The target is an ABM domain-containing protein from Actinomycetota. The site is a largely helical surface comprising Glu19, Ile23, Asn63 to Arg65, Pro68, Gly69 and Gln71 to Val73, together with the loop residues Gly74 and Glu76.

Hmm-free numbering aside, the binder is an antibody Fv.

Target: MPTVMRMRWSGLTPDQYEEARQIVNWEGDTPNGARFHIAWFEGNDLRVVDLWDSPEDFQAFVNDRLNPGVQQVGIEGEPEVEMSDAHAVFAPAYEGSAA

Starting design: VH: EVQLQQSGPELVKPGASVKMSCKASGYTFTSPLMHWVKQKPGQGLEWIGYINLNSGSTKYNEKFKGKATLTSDKSSSTAYMELSSLTSEDSAVYYCARGASFDYWGQGTLVTVSA VL: DIVMTQSPATLSVTPGDRVSLSCRASQSVNNFLHWYRQKSHESPRLLIKYTNTLESGIPSRFSGSGSGSDFTLSINSVEPEDVGVYYCQNVFNIPLTFGSGTKLEIK

This is the structural model for those sequences.
């Protein structure tokens, strides 16, 4: 069963998110088991929803890549993370991303 | 332009303490972490720890816990390192460095511990 | 602690030579590795970040390669100004350990 990962990271700014994205490079070197990522901001709170093949794949990405990158950016605090089994997945192609 | 200006050289006696400073200036900072690095004369580099200039939180190399204490003044973008119970093994140049990739380095502060 | 092992300890070369400096980590650091050059009486200077990204202002004769636990800094045509000590650094986890350095000399 694929896993829904929900994250809230208080006090994380858009500039910090962009720096972490560049350092960790999850778009150029896609993590094993990562299937979907959407991120948005509510004030200074980062919100994330991901779809992963398993919770273990997410934890491996966190340990091996995300934590070192976040440390270098100077992002502090622990994100609030909740994992749930996906009951259903419907993901038609998203073509709104223009180059 | 980012600059890291460190305080001047220190000549101190064994058993004393010394406190040095590193002031960051410039308007382009990619990370709030200020790192400290030790280099004994003619030797390599040792990472001491860092302080987050925004929050004041610290992380230390276990080797330097009890020897080094990192503090900061957020309003002036200044980091401080205090070395306690000095011995000849503490004679070194001490650098501050900043940036996610350590791309900004201070000029170093020479500490000489002499009887 | 991750131990960073550099070899050779000293490398003597002629201007124009192609050289490679080795850095080996005692466990994987993924691509979280930086390279520095330190000239006599100067602060270290960042050359390469995250294994293979050339720092702005560093000449293109410098390059980095490798992954995991084995890394190489290459200089494709050594110039006299390249004299100094070269360090690699683990930035994967704390402590952020440096290698022991490779001293580059001109014959």
């Amino acid at each position: 069963m694929p896993t829904v990962m929900r994250m809230r990271w208080s006090g994380l700014t858009p500039d910090q998110y962009e720096e972490a994205r560049q350092i960790v490079n999850w778009e150029g070197d896609t993590p094993n088991g990562a299937r979907f990522h959407i991120a948005w901001f509510e004030g200074n709170d980062l919100r994330v929803v991901d779809l992963w093949d398993s919770p273990e794949d997410f934890q491996a990405f966190v340990n091996d890549r995300l934590n070192p990158g976040v440390q270098q950016v100077g992002i502090e605090g622990e994100p609030e993370v909740e994992m749930s089994d996906a009951h259903a997945v419907f993901a038609p192609a998203y073509e709104g991303s223009a180059a | 332009e980012v600059q890291l200006q460190q305080s001047g050289p220190e000549l101190v006696k064994p058993g004393a303490s010394v406190k040095m400073s590193c002031k960051a200036s410039g308007y382009t900072f990619t990370s709030p972490l200020m790192h400290w690095v030790k280099q004994k004369p003619g030797q390599g580099l040792e990472w001491i720890g860092y302080i987050n200039l925004n929050s004041g939180s610290t992380k230390y190399n276990e080797k330097f816990k009890g020897k080094a204490t990192l503090t900061s003044d957020k309003s002036s973008s200044t980091a401080y390192m205090e070395l306690s119970s000095l011995t000849s093994e503490d004679s070194a140049v001490y650098y501050c460095a900043r940036g996610a990739s350590f791309d900004y380095w201070g000029q170093g502060t020479l500490v000489t511990v002499s009887a | 602690d991750i131990v960073m092992t550099q070899s050779p300890a000293t490398l003597s070369v002629t201007p124009g030579d192609r050289v490679s400096l080795s850095c080996r980590a005692s466990q994987s650091v993924n691509n979280f590795l930086h390279w520095y050059r330190q000239k006599s009486h100067e602060s270290p200077r960042l050359l390469i970040k995250y294994t293979n990204t050339l720092e702005s202002g560093i000449p293109s004769r410098f390059s980095g390669s490798g992954s995991g636990s084995d890394f190489t800094l290459s200089i494709n045509s050594v110039e006299p100004e390249d004299v100094g000590v070269y360090y690699c650094q683990n930035v994967f986890n704390i402590p952020l350990t440096f290698g022991s350095g490779t001293k580059l000399e001109i014959k």

Binder residues are labelled heavy or light and numbered sequentially along each chain; unlabelled residues are the target's. All structures and binding effects here are computed, not measured, and may be mistaken. Each step modifies the parent, the best design so far.

## Step 1: light 50

Light Tyr50→Phe is predicted to bind much more weakly. The CDR-L2 tyrosine rests against Ile23 and Gln72 and hydrogen-bonds to the latter. The variant yields no reliable pose, so blaming the missing hydroxyl is only an inference, limited to this parent.

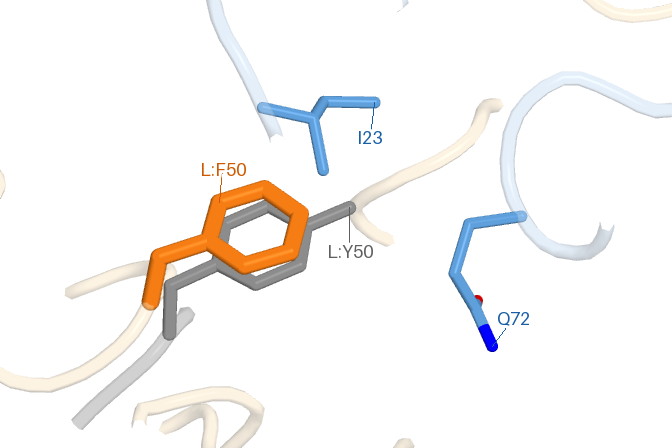
Light Tyr50→Phe near Ile23 and Gln72, with the old side chain gray, the new one orange and target residues blue. In every panel, a dashed line is a polar contact in that particular model; the discussion ignores those that don't recur across predictions.

## Step 2: heavy 31, light 50 and 94

With heavy Ser31→Asn, light Tyr50→Phe and light Ile94→Gln, predicted affinity rises. In CDR-H1, the serine hydrogen-bonds to the backbone of Gln72 and Val73. The longer asparagine keeps the Gln72 bond, leans against Val73 and reaches Glu19 with a new hydrogen bond. Light Phe50 retains only the Ile23 contact, while light 94 goes from grazing Gln71 to having no lasting partner.

Phenylalanine is thus tolerated in this company, though no single replacement can take the credit. All three enter the parent.

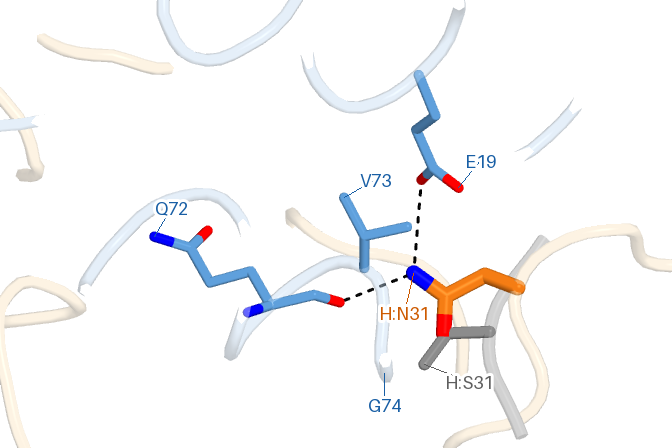
Heavy Ser31→Asn with Glu19, Gln72, Val73 and Gly74.

## Step 3: light 50

Light Phe50→Gly is predicted to be strongly deleterious. Glycine removes the ring that covers Ile23, and the complex cannot be modelled with confidence. That hydrophobic side chain probably needs a nonpolar partner. Phenylalanine stays.

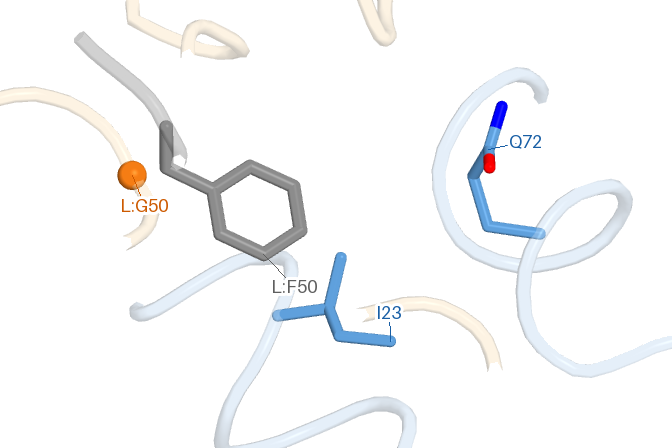
Light Phe50→Gly beside Ile23 and Gln72.

## Step 4: light 96

The light Leu96→Tyr variant is predicted to bind more tightly. Leucine in CDR-L3 makes no sustained target contact, whereas tyrosine hydrogen-bonds to Gln71 and Gln72. Its reach and hydroxyl appear to suit these amides, outweighing the loss of light Phe32's contact with Gln72. This becomes the parent.

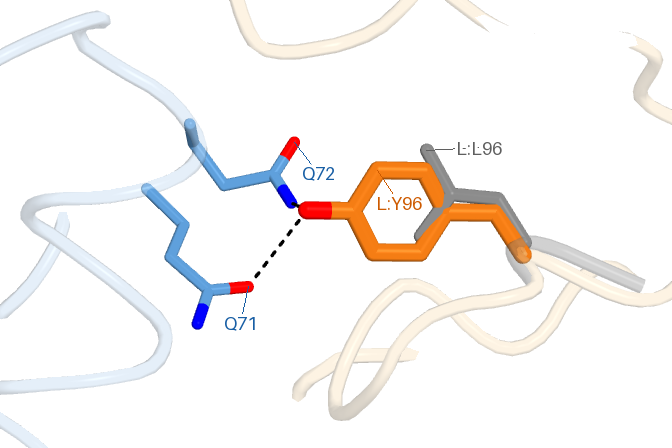
Light Leu96→Tyr with Gln71 and Gln72.

## Step 5: light 32

Predicted affinity falls sharply with light Phe32→Ser. The CDR-L1 ring lies across Arg65, Pro68 and Gly69, where proline and glycine offer a surface suited to a flat side chain. Serine gives this up and hydrogen-bonds to Gln72, while light Tyr96 loses its own bond to that residue. The exchange looks poor, and the parent stands.

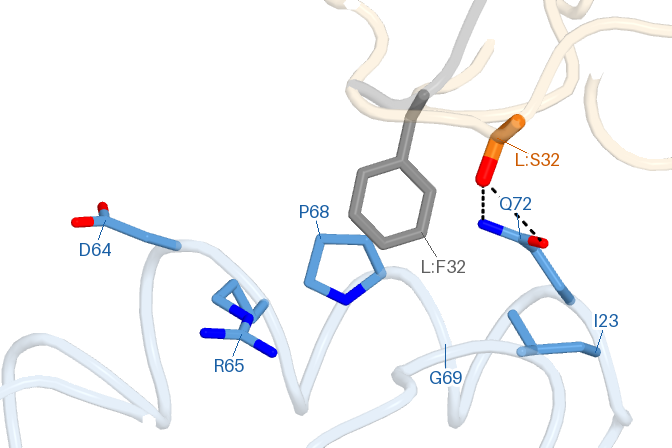
Light Phe32→Ser among Ile23, Asp64, Arg65, Pro68, Gly69 and Gln72.

## Step 6: heavy 29 and 31

Heavy Phe29→Ser together with heavy Asn31→Ser is predicted to be beneficial. Heavy 29, previously without a stable target contact, now brushes Glu19. The restored heavy Ser31 bonds to the backbone of Gln72 and Val73 and nestles against Val73. It gives up asparagine's Glu19 bond, but heavy Thr30 supplies one instead. Heavy Asn52 loses its bond to the Gly74 backbone.

CDR-H1 may settle differently, letting two small hydroxyl residues share the work, but the replacements' separate effects are unknown. Both are carried forward.

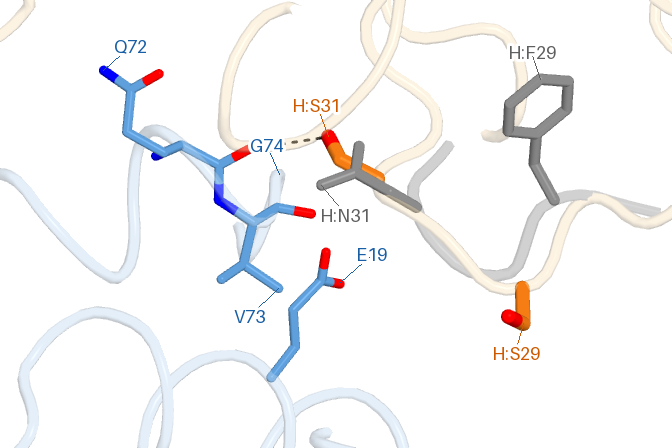
Heavy Asn31→Ser and heavy Phe29→Ser with Glu19, Gln72, Val73 and Gly74.

## Step 7: heavy 100, light 32 and 93

Combining heavy Ala100→Val, light Phe32→Gln and light Asn93→Asp makes predicted binding far weaker. In CDR-H3, alanine touches only Gln72, while valine also meets Glu19, Ile23 and Val73. Light Gln32 keeps Pro68 and bonds to Gln72 but abandons Arg65 and Gly69. Light Asp93 only skims Gln71.

Light Val91 gains contact with Gln72 as light Tyr96 loses its bond there. Valine's broader contact does not rescue the combination, which is dropped.

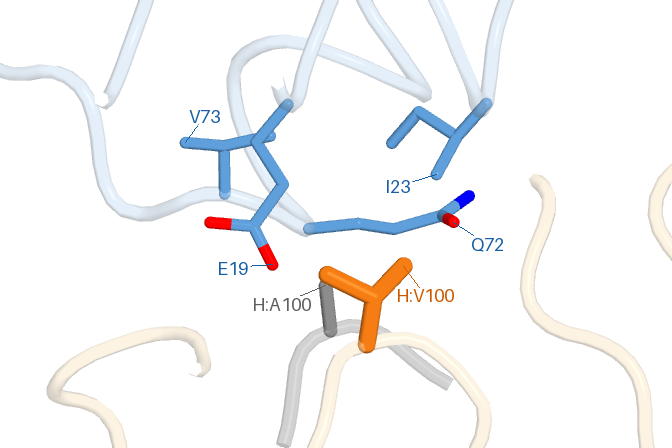
Heavy Ala100→Val with Glu19, Ile23, Gln72 and Val73.

## Step 8: heavy 33 and light 92

Heavy Leu33→Gln with light Phe92→Gln is predicted to be highly deleterious. The parent's leucine sits against Gly74, and its phenylalanine against Asp64 and Pro68. No dependable pose emerges for the variant. Flexible amides may be poor substitutes for these nonpolar contacts, although either replacement could be responsible. Neither is kept.

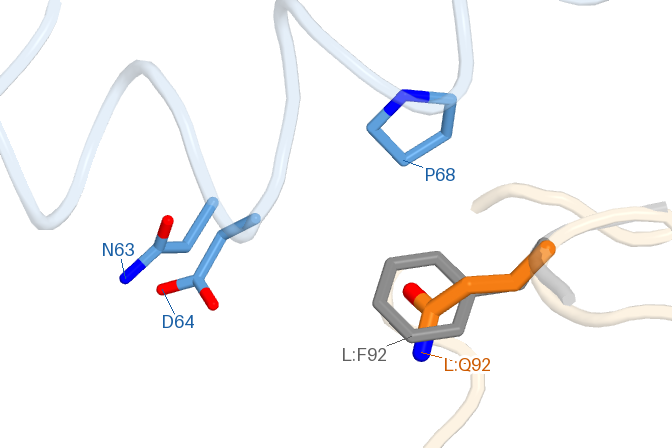
Light Phe92→Gln near Asn63, Asp64 and Pro68, with the variant laid onto the parent's pose.

## Step 9: heavy 99

For heavy Gly99→Leu, predicted affinity falls. Neither residue holds a target contact, although the bond between heavy Thr30 and Glu19 disappears. The effect is presumably indirect, perhaps through the shape of CDR-H3. Glycine remains.

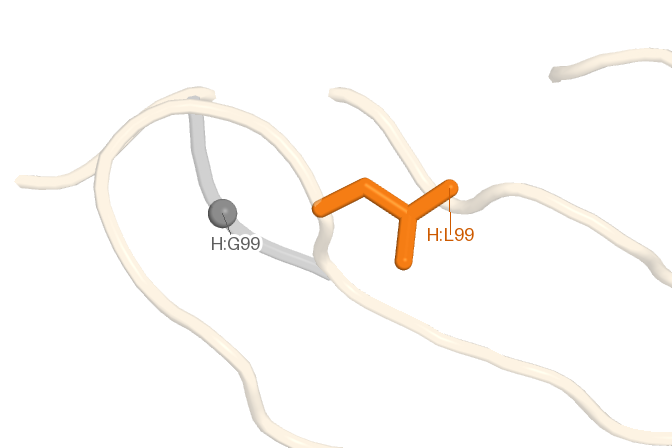
Heavy Gly99→Leu, with the parent laid onto the new pose and no target residue close enough to draw.

## Step 10: light 32

Light Phe32→Gln alone is predicted to bind much more weakly. Like serine, glutamine trades the Arg65, Pro68 and Gly69 surface for a bond to Gln72, and light Tyr96 again loses its bond there. Heavy Asn52 regains the Gly74 backbone and light Val91 gains contact with Gln72, apparently without making up for the ring. The parent is unchanged.

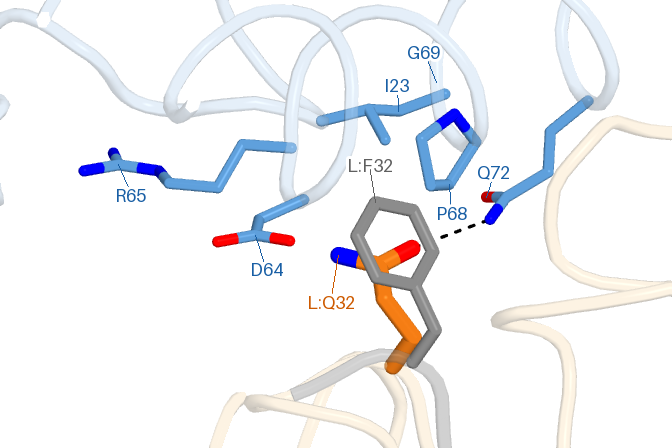
Light Phe32→Gln with Ile23, Asp64, Arg65, Pro68, Gly69 and Gln72.

## Step 11: heavy 100

Heavy Ala100→Asn brings a large fall in predicted affinity. Alanine's methyl group fits against Gln72, and the asparagine variant has no trustworthy pose. A larger, polar group may be hard to accommodate here, so alanine is retained.

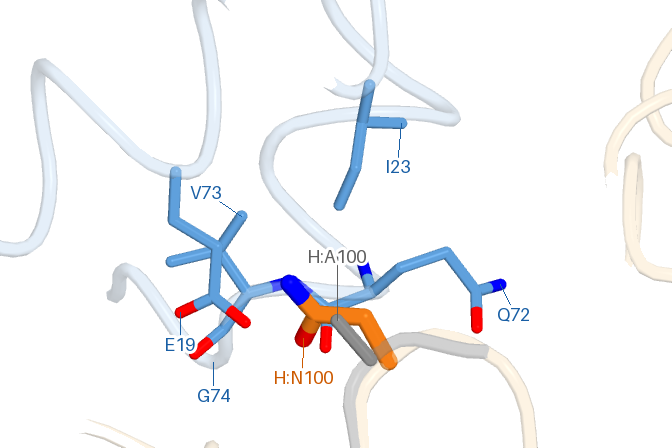
Heavy Ala100→Asn laid onto the parent's pose, near Glu19, Ile23, Gln72, Val73 and Gly74.

## Step 12: heavy 100

On its own, heavy Ala100→Val is predicted to be strongly deleterious. Valine contacts Ile23 in place of Gln72. Since a nonpolar replacement also fares badly, size seems to matter beyond polarity. Valine is not adopted.

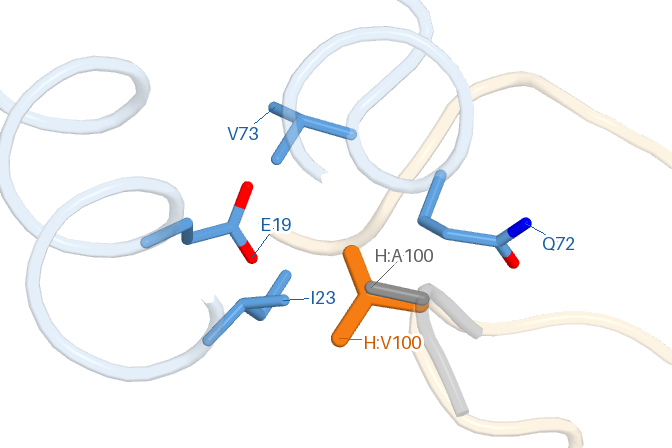
Heavy Ala100→Val beside Glu19, Ile23, Gln72 and Val73.

## Step 13: heavy 32 and 100, light 32

With heavy Pro32→Gly, heavy Ala100→Val and light Phe32→Gln, predicted affinity drops steeply. Glycine loses proline's marginal contact with Val73 and Gly74. Valine reaches Glu19 and Ile23 as well as Gln72, and light Gln32 keeps only Pro68 of the ring's partners while bonding to Gln72. Light Val91 gains contact with Gln72, but heavy Ser31 and light Tyr96 lose their bonds to it.

Two of these replacements are already unfavorable singly, so glycine's own effect is unresolved. The set is discarded.

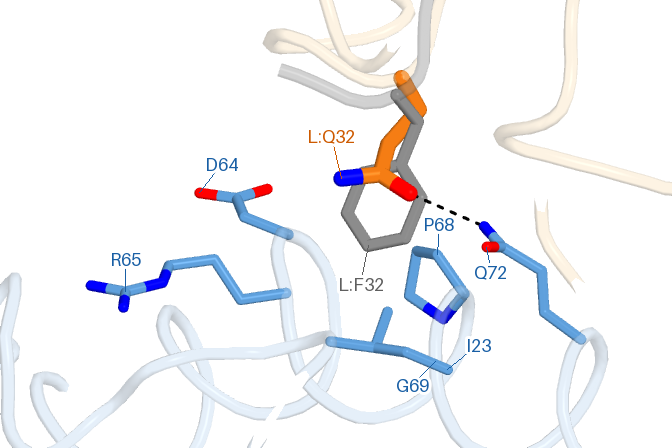
Light Phe32→Gln amid Ile23, Asp64, Arg65, Pro68, Gly69 and Gln72.

## Step 14: heavy 100

The heavy Ala100→Tyr variant is predicted to bind far more weakly. A bulky ring replaces the methyl beside Gln72, and no convincing pose is found. This fits the inference that space here is tight. The parent keeps alanine.

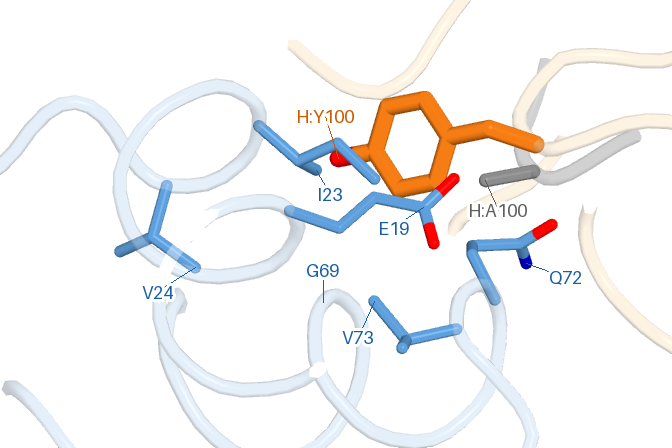
Heavy Ala100→Tyr laid onto the parent's pose, with Glu19, Ile23, Val24, Gly69, Gln72 and Val73.

## Step 15: heavy 100 and 103, light 91

Heavy Ala100→Val, heavy Asp103→Ser and light Val91→Ser together are predicted to be very deleterious. Heavy Val100 adds Ile23 to the Gln72 contact, and heavy 103 engages the target in neither form. Light Ser91 keeps its backbone bond to Gln72 and adds a side-chain bond.

Heavy Leu33 and light Phe32 also gain contact with Gln72, and the heavy Ser31 backbone bonds to Glu19, but light Tyr96 loses its Gln72 bond. Heavy Val100 could account for the result despite these gains. None of the three is kept.

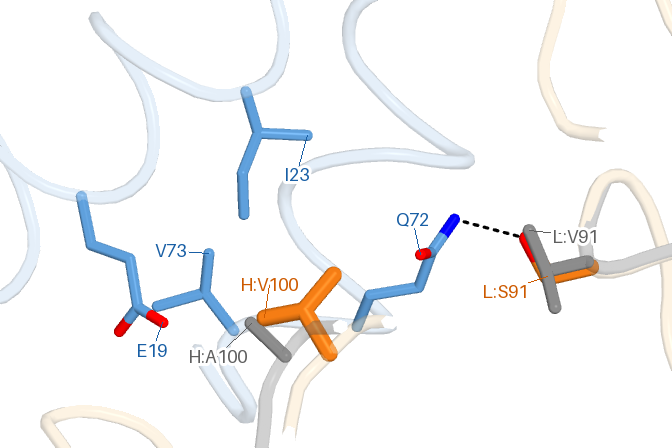
Heavy Ala100→Val and light Val91→Ser with Glu19, Ile23, Gln72 and Val73.

## Step 16: heavy 99 and light 93

Heavy Gly99→Leu paired with light Asn93→Asp is predicted to bind more weakly. Neither position holds a target contact before or after, and heavy Asn52 recovers its Gly74 backbone bond. The contacts do not explain the decline, though it echoes that of leucine alone. The parent stays.

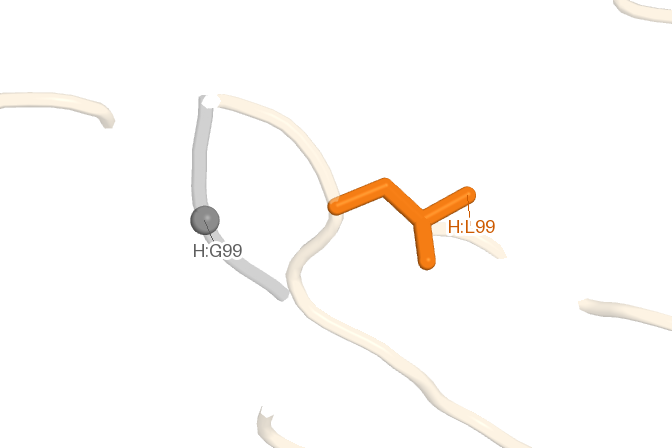
Heavy Gly99→Leu, with the parent superposed on the new pose and no target residue near enough to show.

## The resulting design

The best design comes from step 6 and is predicted to bind much more tightly than the start, with moderate confidence in its interface. It carries heavy Phe29→Ser and light Tyr50→Phe, Ile94→Gln and Leu96→Tyr, with heavy 31 back at serine.

Final design: VH: EVQLQQSGPELVKPGASVKMSCKASGYTSTSPLMHWVKQKPGQGLEWIGYINLNSGSTKYNEKFKGKATLTSDKSSSTAYMELSSLTSEDSAVYYCARGASFDYWGQGTLVTVSA VL: DIVMTQSPATLSVTPGDRVSLSCRASQSVNNFLHWYRQKSHESPRLLIKFTNTLESGIPSRFSGSGSGSDFTLSINSVEPEDVGVYYCQNVFNQPYTFGSGTKLEIK

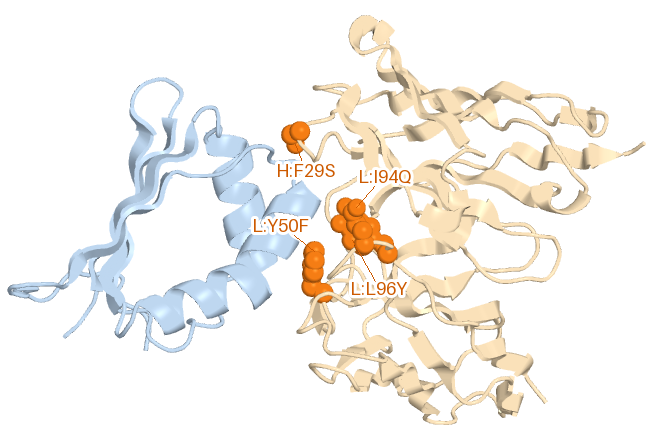
The final complex, with the target pale blue, the binder pale orange and side chains that differ from the start as orange spheres.

## What the predictions favor

The predictions favor aromatic cover for the helices: light Phe32 over Arg65, Pro68 and Gly69, and light Phe50 against Ile23. Light Phe92 at Asp64 and Pro68 and heavy Leu33 at Gly74 also seem worth keeping, though they are tested only together.

Gln72 is the hub. It takes hydrogen bonds from light Tyr96, the light Val91 backbone and, through its own backbone, heavy Ser31, with the small heavy Ala100 alongside. Polar side chains complete the modelled interface: heavy Thr30 at Glu19, heavy Tyr50 at Gln71, light Asn30 at Asp64, and heavy Asn52, Ser55 and Ser57 around Glu76. These are never varied, so their importance is untested.

The predictions argue against enlarging heavy Ala100 or Gly99, stripping the ring from light 50, and exchanging light Phe32 for a polar residue. Extra hydrogen bonds to Gln72 from light 32 or 91 come with the loss of light Tyr96's bond, and additional contacts alone do not ensure tighter predicted binding.